A tryptophan on a β-strand is the standout feature of this site, a broad aromatic surface with greasy neighbours on one side and polar threonines and glutamates on the other. The target is Gsl1434, a bacterial protein, and the sequence shown may be one domain of it. The binder is a nanobody, a single antibody domain that grips mainly through three loops, CDR1 to CDR3. Everything said here about structure or binding is computed; nothing has been measured.

Target sequence: MLEYILEFPEQLAGKTPDEIARMIGELPVGWQTETLRKGSKKGQGWVLREYNLEGQPTGRMIRWHPGGGRHGPQPYWRVNTFNGKSDIIC

Starting binder sequence: EVQLVESGGGLVQPGGSLRLSCAASGFTIYDYDMSWVRQAPGKGLEWVSYIWAGLNVGNYADSVKGRFTISRDNSKNTLYLQMNSLRAEDTASYYCARRGRGGRYGGVWGQGTLVTVSS

The predicted pose of the binder on its target:
């Protein structure tokens, strides 16, 4: 499920972190759950980030931002893959 | 100083129920992905259930779906596994584990609590 979401990030539209967590099930090896690291919502949000065996980020990530920051009041998703980036408004 | 201590295991008949507890110290349980893992006598580790850091959402192995419920009480810094409709194949030592960065095997583990399901 996680790889499917990375390939087709539009699947995130209108979904909450709770709904996506249920769809993913067990988090694959190398992925870790984090919170937002910067901005007015630091310590909030929901971030899934992939790490390699050396503990370094691979660049793949799924992030939910609760909104109310510089991009307006609506929550949104950001997905980074090896093939590019996507922003999805909830 | 980081510790996980499981309790609540015991002998129970098939169809019975138990609730396992995992008391955490040295860290805040809500901030970490937490798991229950079991090991049947003479067998390897089997993942049972998982609760997401920062959410109240659990996930389950197919073998326990509908019978087991993972939860936590953040005020007590304690993880729970409610086990219902127990079967002989659920006999195992049950461990709680904090997910380690970069892999599921690098985390903090408890000492385990034995659950025996027998007539």
């Amino acid at each position: 499920m996680l790889e499917y979401i990375l390939e087709f990030p539009e699947q995130l539209a209108g979904k909450t972190p709770d709904e996506i967590a249920r769809m993913i099930g067990e988090l694959p090896v190398g992925w870790q759950t984090e919170t937002l690291r910067k901005g007015s919502k630091k310590g909030q949000g929901w971030v899934l980030r992939e790490y390699n065996l050396e503990g370094q980020p691979t660049g793949r990530m799924i992030r939910w931002h609760p909104g109310g920051g510089r991009h307006g009041p609506q929550p949104y998703w950001r997905v980074n893959t090896f093939n590019g980036k996507s922003d999805i408004i909830c | 100083e980081v510790q996980l201590v499981e309790s609540g295991g015991g002998l129970v008949q098939p169809g019975g129920s138990l609730r396992l507890s995992c008391a955490a110290s040295g860290f805040t349980i809500y901030d970490y992905d937490m798991s229950w893992v079991r090991q049947a006598p003479g067998k390897g580790l089997e993942w049972v259930s998982y609760i997401w850091a920062g959410l109240n959402v659990g996930n389950y192995a197919d073998s326990v779906k509908g019978r087991f419920t993972i939860s936590r009480d953040n005020s007590k810094n304690t993880l729970y596994l409610q086990m219902n409709s127990l079967r002989a194949e659920d006999t195992a030592s049950y461990y709680c584990a904090r997910r380690g960065r970069g892999g599921r095997y690098g985390g903090v583990w408890g000492q385990g609590t034995l659950v025996t399901v027998s007539s």

Residues are counted in order along each chain shown, not by an antibody numbering scheme. The tryptophan is target W46. In the starting model, binder W52 and L55, both in CDR2, pack against it. W52 also reaches target A21, I24, L27 and L48. Binder V57 covers target D18, A21 and R22, while binder D33 in CDR1 hydrogen-bonds to target T33. In CDR3, binder R99 hydrogen-bonds to the backbone of target L27, P28 and W31. This starting binder is the first current lead.

## Y50M

Problem: Binder Y50 sits in CDR2 and makes only light contact with target G25, L27 and T33. What does methionine do in its place?

Solution: The design ranks far higher than the starting binder and becomes the current lead. M50 itself touches little, just the edge of target L27. Elsewhere, binder N59 adds a hydrogen bond to the backbone of target A21, and the backbone of binder G102 bonds to target Q32. Losing a polar hydroxyl near a greasy leucine may help, though such sparse contacts do not explain so large a gain.

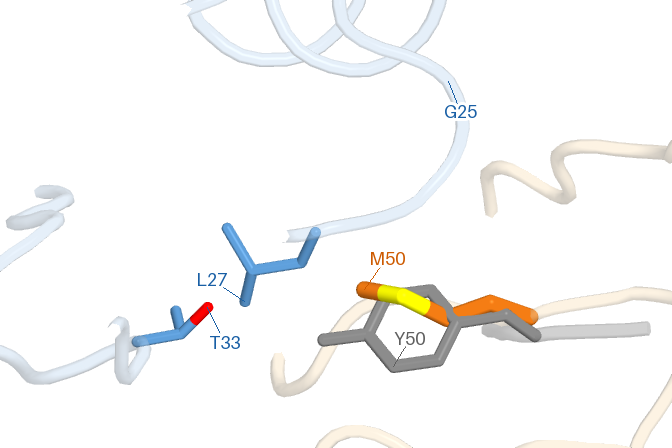
Close-up of Y50M, with the old side chain in gray, the new one in orange and target residues G25, L27 and T33 in blue. Throughout, dashed lines are the polar contacts of just the one model drawn; only those that persist from model to model count as bonds in the text.

## A53V + R99N

Problem: Two binder loops change at once. A53, in CDR2, packs on target T33; R99, in CDR3, packs on target L27 and hydrogen-bonds to the backbone of L27, P28 and W31. Can valine and asparagine take over these roles?

Solution: Predicted affinity decreases sharply, and the current lead stays in place. The model finds no dependable placement for either new side chain, so there are no new contacts to interpret. Asparagine is shorter than arginine and carries no charge, which may cost the CDR3 anchor, but the share owed to each substitution is unknown.

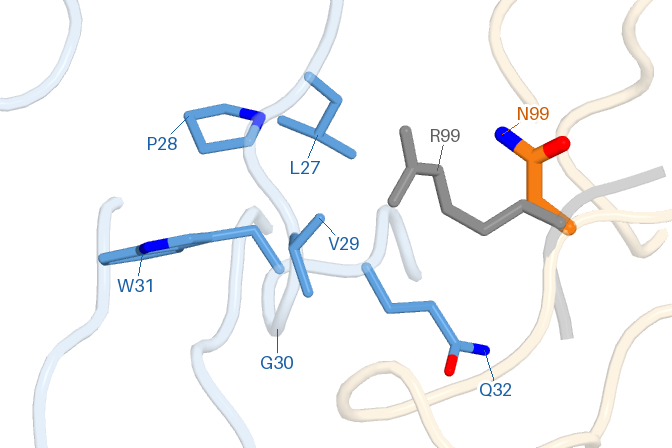
Close-up of R99N, with target residues L27, P28, V29, G30, W31 and Q32.

## V57Q + N59I

Problem: Binder V57 and N59 lie near the end of CDR2. V57 packs on target D18, A21 and R22, while N59 packs on G25 and hydrogen-bonds to the backbone of A21 and G25. What follows if the greasy residue turns polar and the polar one turns greasy?

Solution: The modelled interaction gets weaker, so the pair is not carried forward. Q57 hydrogen-bonds to target D18, and I59 packs on E26, but the whole binder shifts. Binder W52 loses target I24 and L48, although Y30 and D31 find new contacts with T35. A likely factor is that isoleucine's side chain cannot form the hydrogen bonds N59 made; the two substitutions remain entangled.

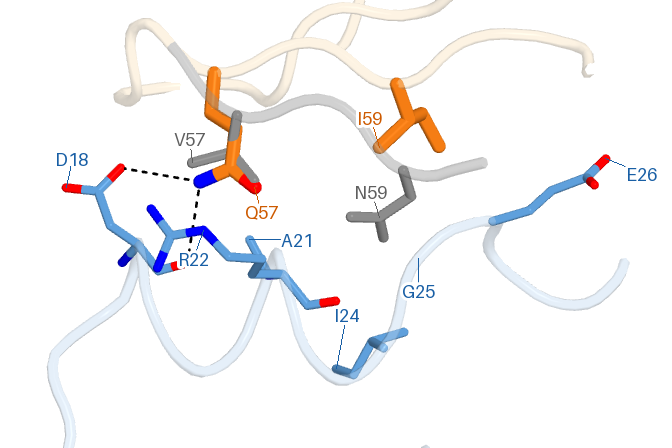
Close-up of V57Q and N59I, with target residues D18, A21, R22, I24, G25 and E26.

## R99I

Problem: Here binder R99 changes alone. Its side chain holds the backbone of target L27, P28 and W31 from CDR3. Would isoleucine, greasy and uncharged, serve as well beside L27?

Solution: This design ranks lower than the current lead, which is kept. I99 only grazes target W31. Binder R104 partly fills in, forming a salt bridge with target E26 and packing on V29, yet the bond from G102 to Q32 disappears. The plain inference is that isoleucine cannot replace arginine's hydrogen bonds.

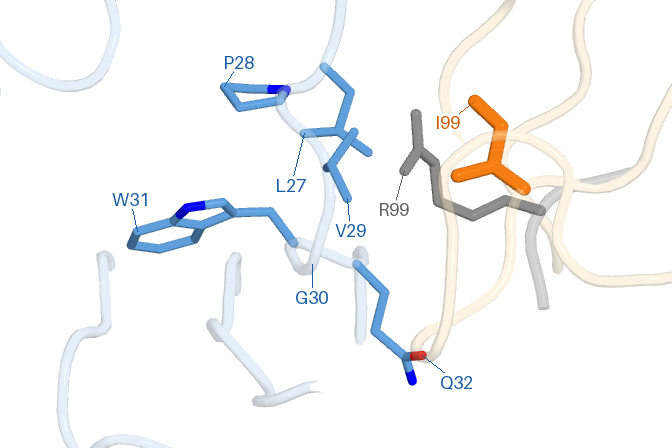
Close-up of R99I, with target residues L27, P28, V29, G30, W31 and Q32.

## W52F + G54F

Problem: Binder W52 packs on target A21, I24, L27, W46 and L48. Two positions along in CDR2, G54 has no steady contact with the target. What happens when both become phenylalanine?

Solution: Predicted affinity increases, and both substitutions enter the current lead. F52 keeps target A21, I24, L27 and W46 but gives up L48. F54 now packs on T33, E34 and T35. Binder M50 also gains contact with E26, and the backbone of R101 bonds to Q32. An aromatic ring where glycine offered no side chain plausibly adds contact, but the gain belongs to the pair.

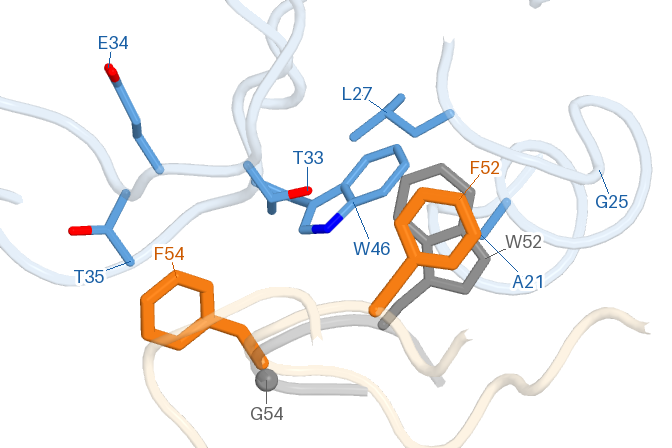
Close-up of W52F and G54F, with target residues A21, G25, L27, T33, E34, T35 and W46.

## M50F + R101T

Problem: Binder M50 now packs on target E26 and L27. In CDR3, R101 packs on Y51 and uses its backbone to bond to Q32. How does the lead respond to phenylalanine at 50 together with threonine at 101?

Solution: It ranks higher, and the new pair is carried forward. F50 keeps the same two target neighbours. T101 packs on G30, Q32 and Y51, with a backbone-to-backbone hydrogen bond to G30. Binder R99 forms a salt bridge with E26 while giving up its packing on L27 and its bond to P28. Threonine's smaller size may suit the space beside G30, though neither substitution can claim the improvement alone.

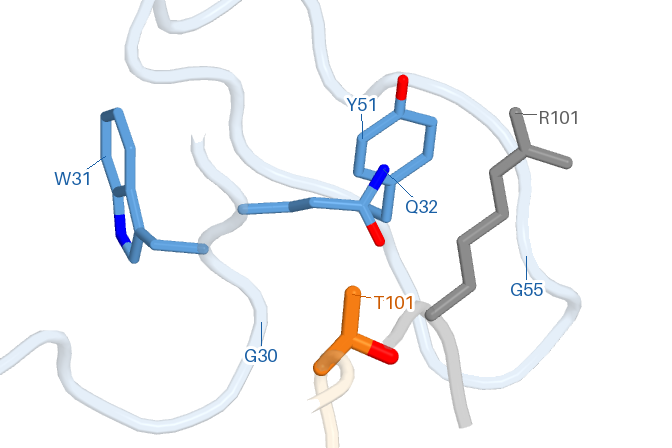
Close-up of R101T, with target residues G30, W31, Q32, Y51 and G55.

## F50L + G103E

Problem: Binder F50 packs on target E26 and L27, whereas G103, in CDR3, has only a passing contact with V29. Does the interface tolerate leucine and glutamate at these places?

Solution: Predicted affinity decreases, leaving the current lead unchanged. L50 holds target L27 but loses E26, and E103 makes only faint contact with G30. Binder F52 lets go of I24 and G25, and A53 loses its backbone bond to W46; R99, for its part, regains L27 and P28. Leucine has no aromatic ring to fill phenylalanine's place, which may matter, but E103 could contribute too.

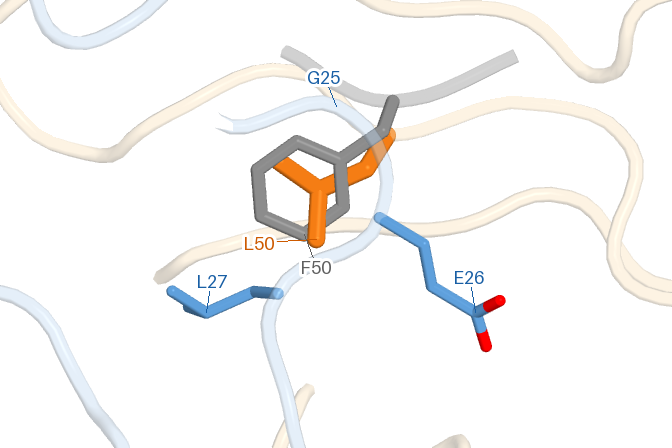
Close-up of F50L, with target residues G25, E26 and L27.

## F52Q

Problem: Binder F52 packs on target A21, I24, G25, L27 and W46. What if this one side chain becomes glutamine, which is similar in length but polar?

Solution: The modelled interaction gets much weaker, and F52 stays. Q52 keeps packing on target A21 and gains a hydrogen bond to T33, but its other packing contacts vanish. Binder A53 loses its bond to W46, and N59 its bond to the backbone of G25. A polar side chain is probably a poor match for this largely greasy surface, and one new hydrogen bond does not make up for it.

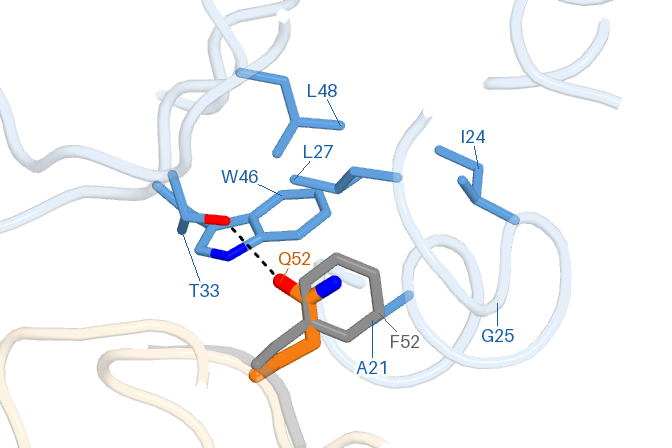
Close-up of F52Q, with target residues A21, I24, G25, L27, T33, W46 and L48.

## F50Y + F54H

Problem: Both substitutions keep a ring but add polarity. Binder F50 packs on target E26 and L27, and F54 packs on T33, E34 and T35. Are tyrosine and histidine adequate stand-ins?

Solution: The design falls far below the current lead, which stands. Y50 touches the same two target residues as before, while H54 retains only T35. Histidine's smaller, more polar ring may fill its place less well, but the result cannot be divided between the two positions.

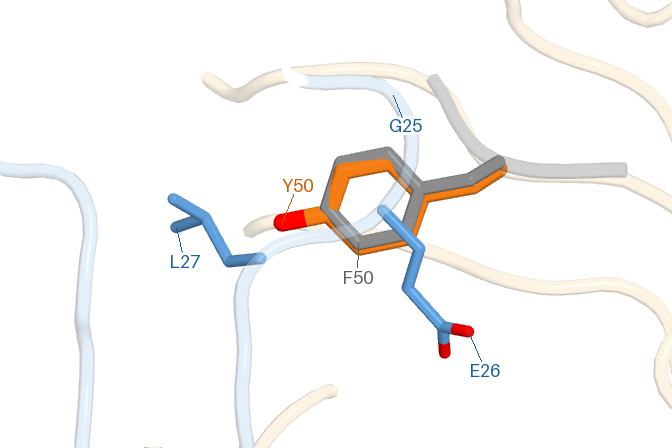
Close-up of F50Y, with target residues G25, E26 and L27.

## F50L

Problem: Leucine has already appeared at binder position 50 alongside G103E. What does it do by itself, where F50 packs on target E26 and L27?

Solution: Again the design ranks lower, and F50 is retained. L50 packs on target L27 only. Binder R99 loses its salt bridge with E26 but recovers contacts with L27 and P28, while F52 loses G25 and A53 its bond to W46. With no second substitution involved, the missing aromatic ring is a reasonable suspect.

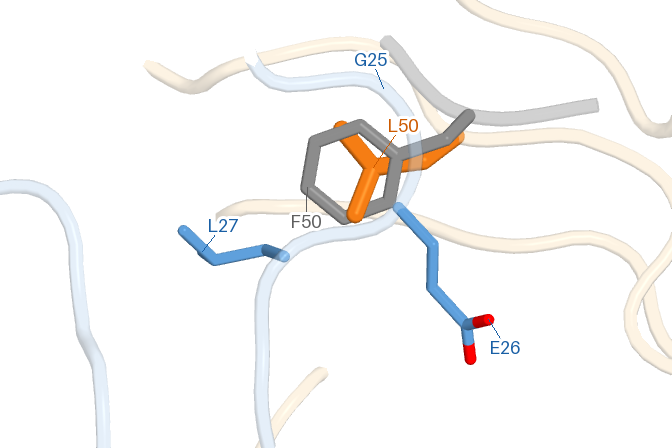
Close-up of F50L, with target residues G25, E26 and L27.

## N59W + G103V

Problem: Binder N59 packs on target G25 and hydrogen-bonds to the backbone of A21 and G25. G103 just brushes V29. What becomes of the interface with tryptophan and valine here?

Solution: Predicted affinity drops by a large margin, and the current lead is kept. W59 packs on target G25 and E26 without either of the old hydrogen bonds, and V103 finds no lasting contact. Binder T101 also loses its backbone bond to G30. Tryptophan's bulk may be unwelcome where a small polar residue sat, though V103 is not cleared of blame.

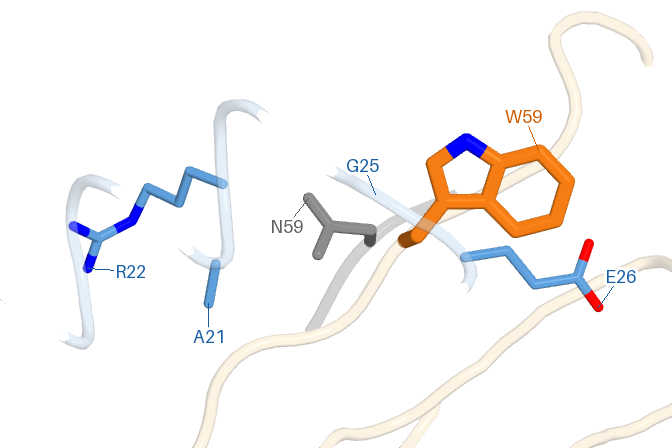
Close-up of N59W, with target residues A21, R22, G25 and E26.

## F52G + F54V

Problem: Two CDR2 rings are replaced together. Binder F52 covers target A21, I24, G25, L27 and W46; F54 covers T33, E34 and T35. How much does the lead depend on them?

Solution: The modelled interaction becomes far weaker, so neither substitution is adopted. G52 scarcely meets target T33, V54 keeps only T35, and the binder moves. N59 loses both backbone hydrogen bonds, to A21 and G25, while G102 gains backbone bonds to G30 and Q32. Removing so much greasy, aromatic surface probably explains much of the drop, without showing which ring matters more.

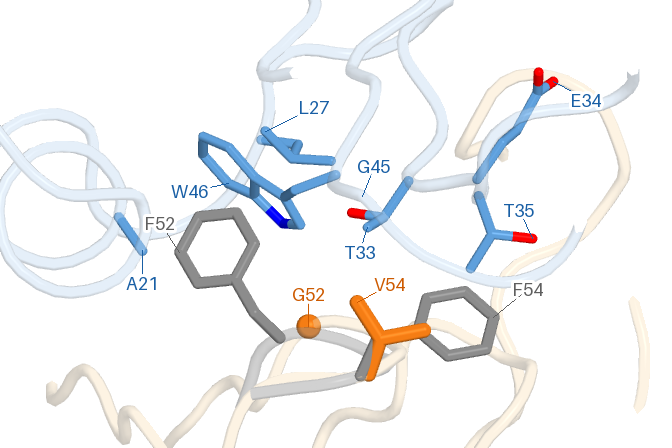
Close-up of F52G and F54V, with target residues A21, L27, T33, E34, T35, G45 and W46.

## F50Y + V57N

Problem: Tyrosine returns at binder position 50, this time beside a change at V57, which packs on target D18, A21 and R22. F50 still packs on E26 and L27. Can the lead accept two more polar side chains?

Solution: It ranks much lower, and the lead does not change. Y50 keeps both of its target neighbours. N57 trades its packing for a hydrogen bond to D18, and T101 loses its contacts with G30. Asparagine's polarity may suit the A21 side of this patch poorly, but the decline is shared between two substitutions.

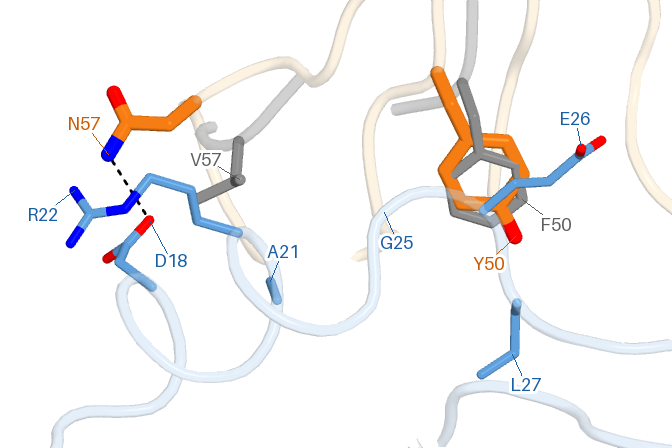
Close-up of F50Y and V57N, with target residues D18, A21, R22, G25, E26 and L27.

## F50N + A53Y

Problem: At binder position 50 a ring disappears, and at 53 one arrives. F50 packs on target E26 and L27; A53 packs on T33 and bonds to W46 through its backbone. What is the net effect?

Solution: Predicted affinity decreases greatly, and the current lead remains. Neither new side chain settles into a placement that can be trusted, so the contacts explain nothing here. Asparagine is small and polar where an aromatic ring had been, a plausible handicap, but Y53 may be just as responsible.

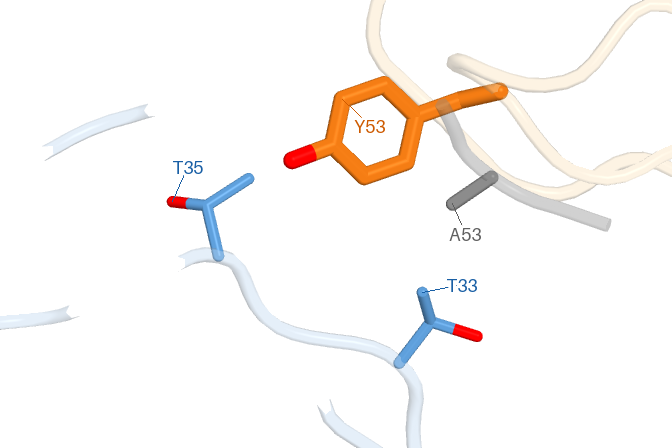
Close-up of A53Y, with target residues T33 and T35.

## A53Y

Problem: Now tyrosine stands alone at binder position 53, where alanine packs on target T33 and its backbone bonds to W46. Is there room for a large ring?

Solution: The design again ranks far lower, and A53 is kept. Y53 still packs on target T33 and gains a hydrogen bond to the backbone of G45, but its own backbone bond to W46 is gone. The binder shifts: F54 swaps T33 for W46, and F52 loses G25. Tyrosine's bulk is the likeliest cause.

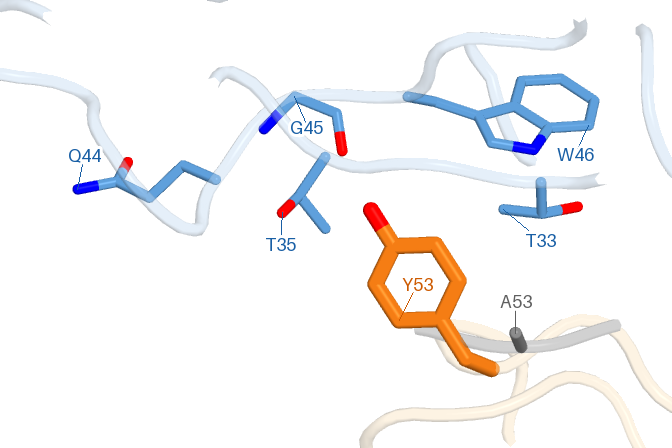
Close-up of A53Y, with target residues T33, T35, Q44, G45 and W46.

## D33W + F52M

Problem: Binder D33, in CDR1, hydrogen-bonds to both the side chain and the backbone of target T33. F52 packs on A21, I24, G25, L27 and W46. Do tryptophan and methionine preserve this arrangement?

Solution: The modelled interaction gets much weaker, and the current lead holds. No reliable placement emerges for either new residue. Tryptophan lacks aspartate's charged, strongly polar group, which may cost the link to T33, but the effect of M52 cannot be separated from it.

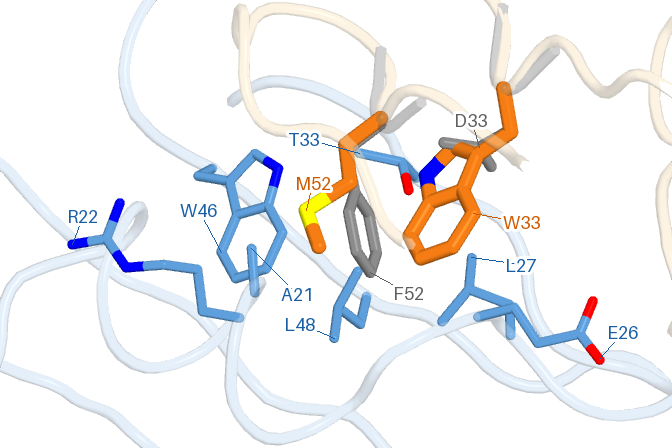
Close-up of D33W and F52M, with the variant laid onto the earlier design's pose and target residues A21, R22, E26, L27, T33, W46 and L48.

## What this target wants

The best design overall is the lead formed by M50F + R101T. Relative to the starting binder it carries Y50F, W52F, G54F and R101T, and it is predicted to bind far better.

Final binder sequence: EVQLVESGGGLVQPGGSLRLSCAASGFTIYDYDMSWVRQAPGKGLEWVSFIFAFLNVGNYADSVKGRFTISRDNSKNTLYLQMNSLRAEDTASYYCARRGTGGRYGGVWGQGTLVTVSS

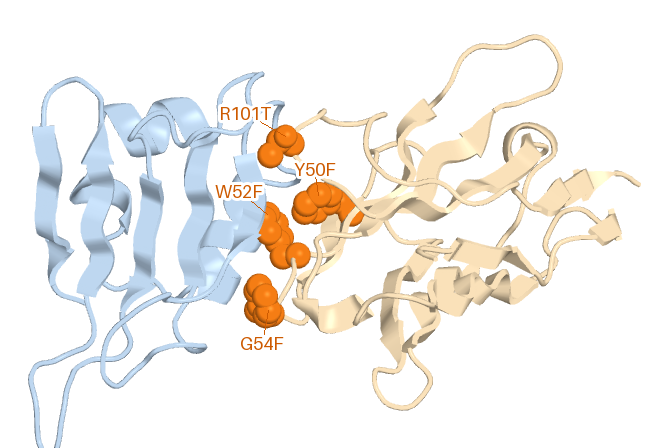
The whole final complex, with the target in pale blue, the binder in pale orange and the side chains that differ from the start as orange spheres.

The predictions favor a CDR2 rich in aromatic and greasy side chains. At position 52, phenylalanine covers target A21, I24, G25, L27 and W46; glutamine alone is costly, and glycine and methionine fare badly in pairs. At 50, phenylalanine beside E26 and L27 is favored over leucine, which loses even by itself. Tyrosine there does poorly only in company, so its own cost is uncertain. Phenylalanine at 54 suits T33, E34 and T35, though its gain and the losses with histidine and valine all come from paired changes.

Between these rings, position 53 should stay small: tyrosine alone is strongly disfavored. Valine at 57 and asparagine at 59 look worth keeping, one for packing on D18, A21 and R22, the other for hydrogen bonds to the backbone of A21 and G25. Every alternative at either place loses, but always alongside another change.

Around that core, polar and charged groups matter. Arginine at 99 bonds to the backbone of L27 and pairs with E26, and isoleucine alone weakens the prediction. R104 also pairs with E26. Aspartate at 33 matches T33, although its replacement was modelled only with a second change, and threonine at 101 fits beside G30, Q32 and Y51 with the same caveat. The predictions thus advise against polar residues in the greasy CDR2 core, bulk at 53, and loss of the arginine at 99.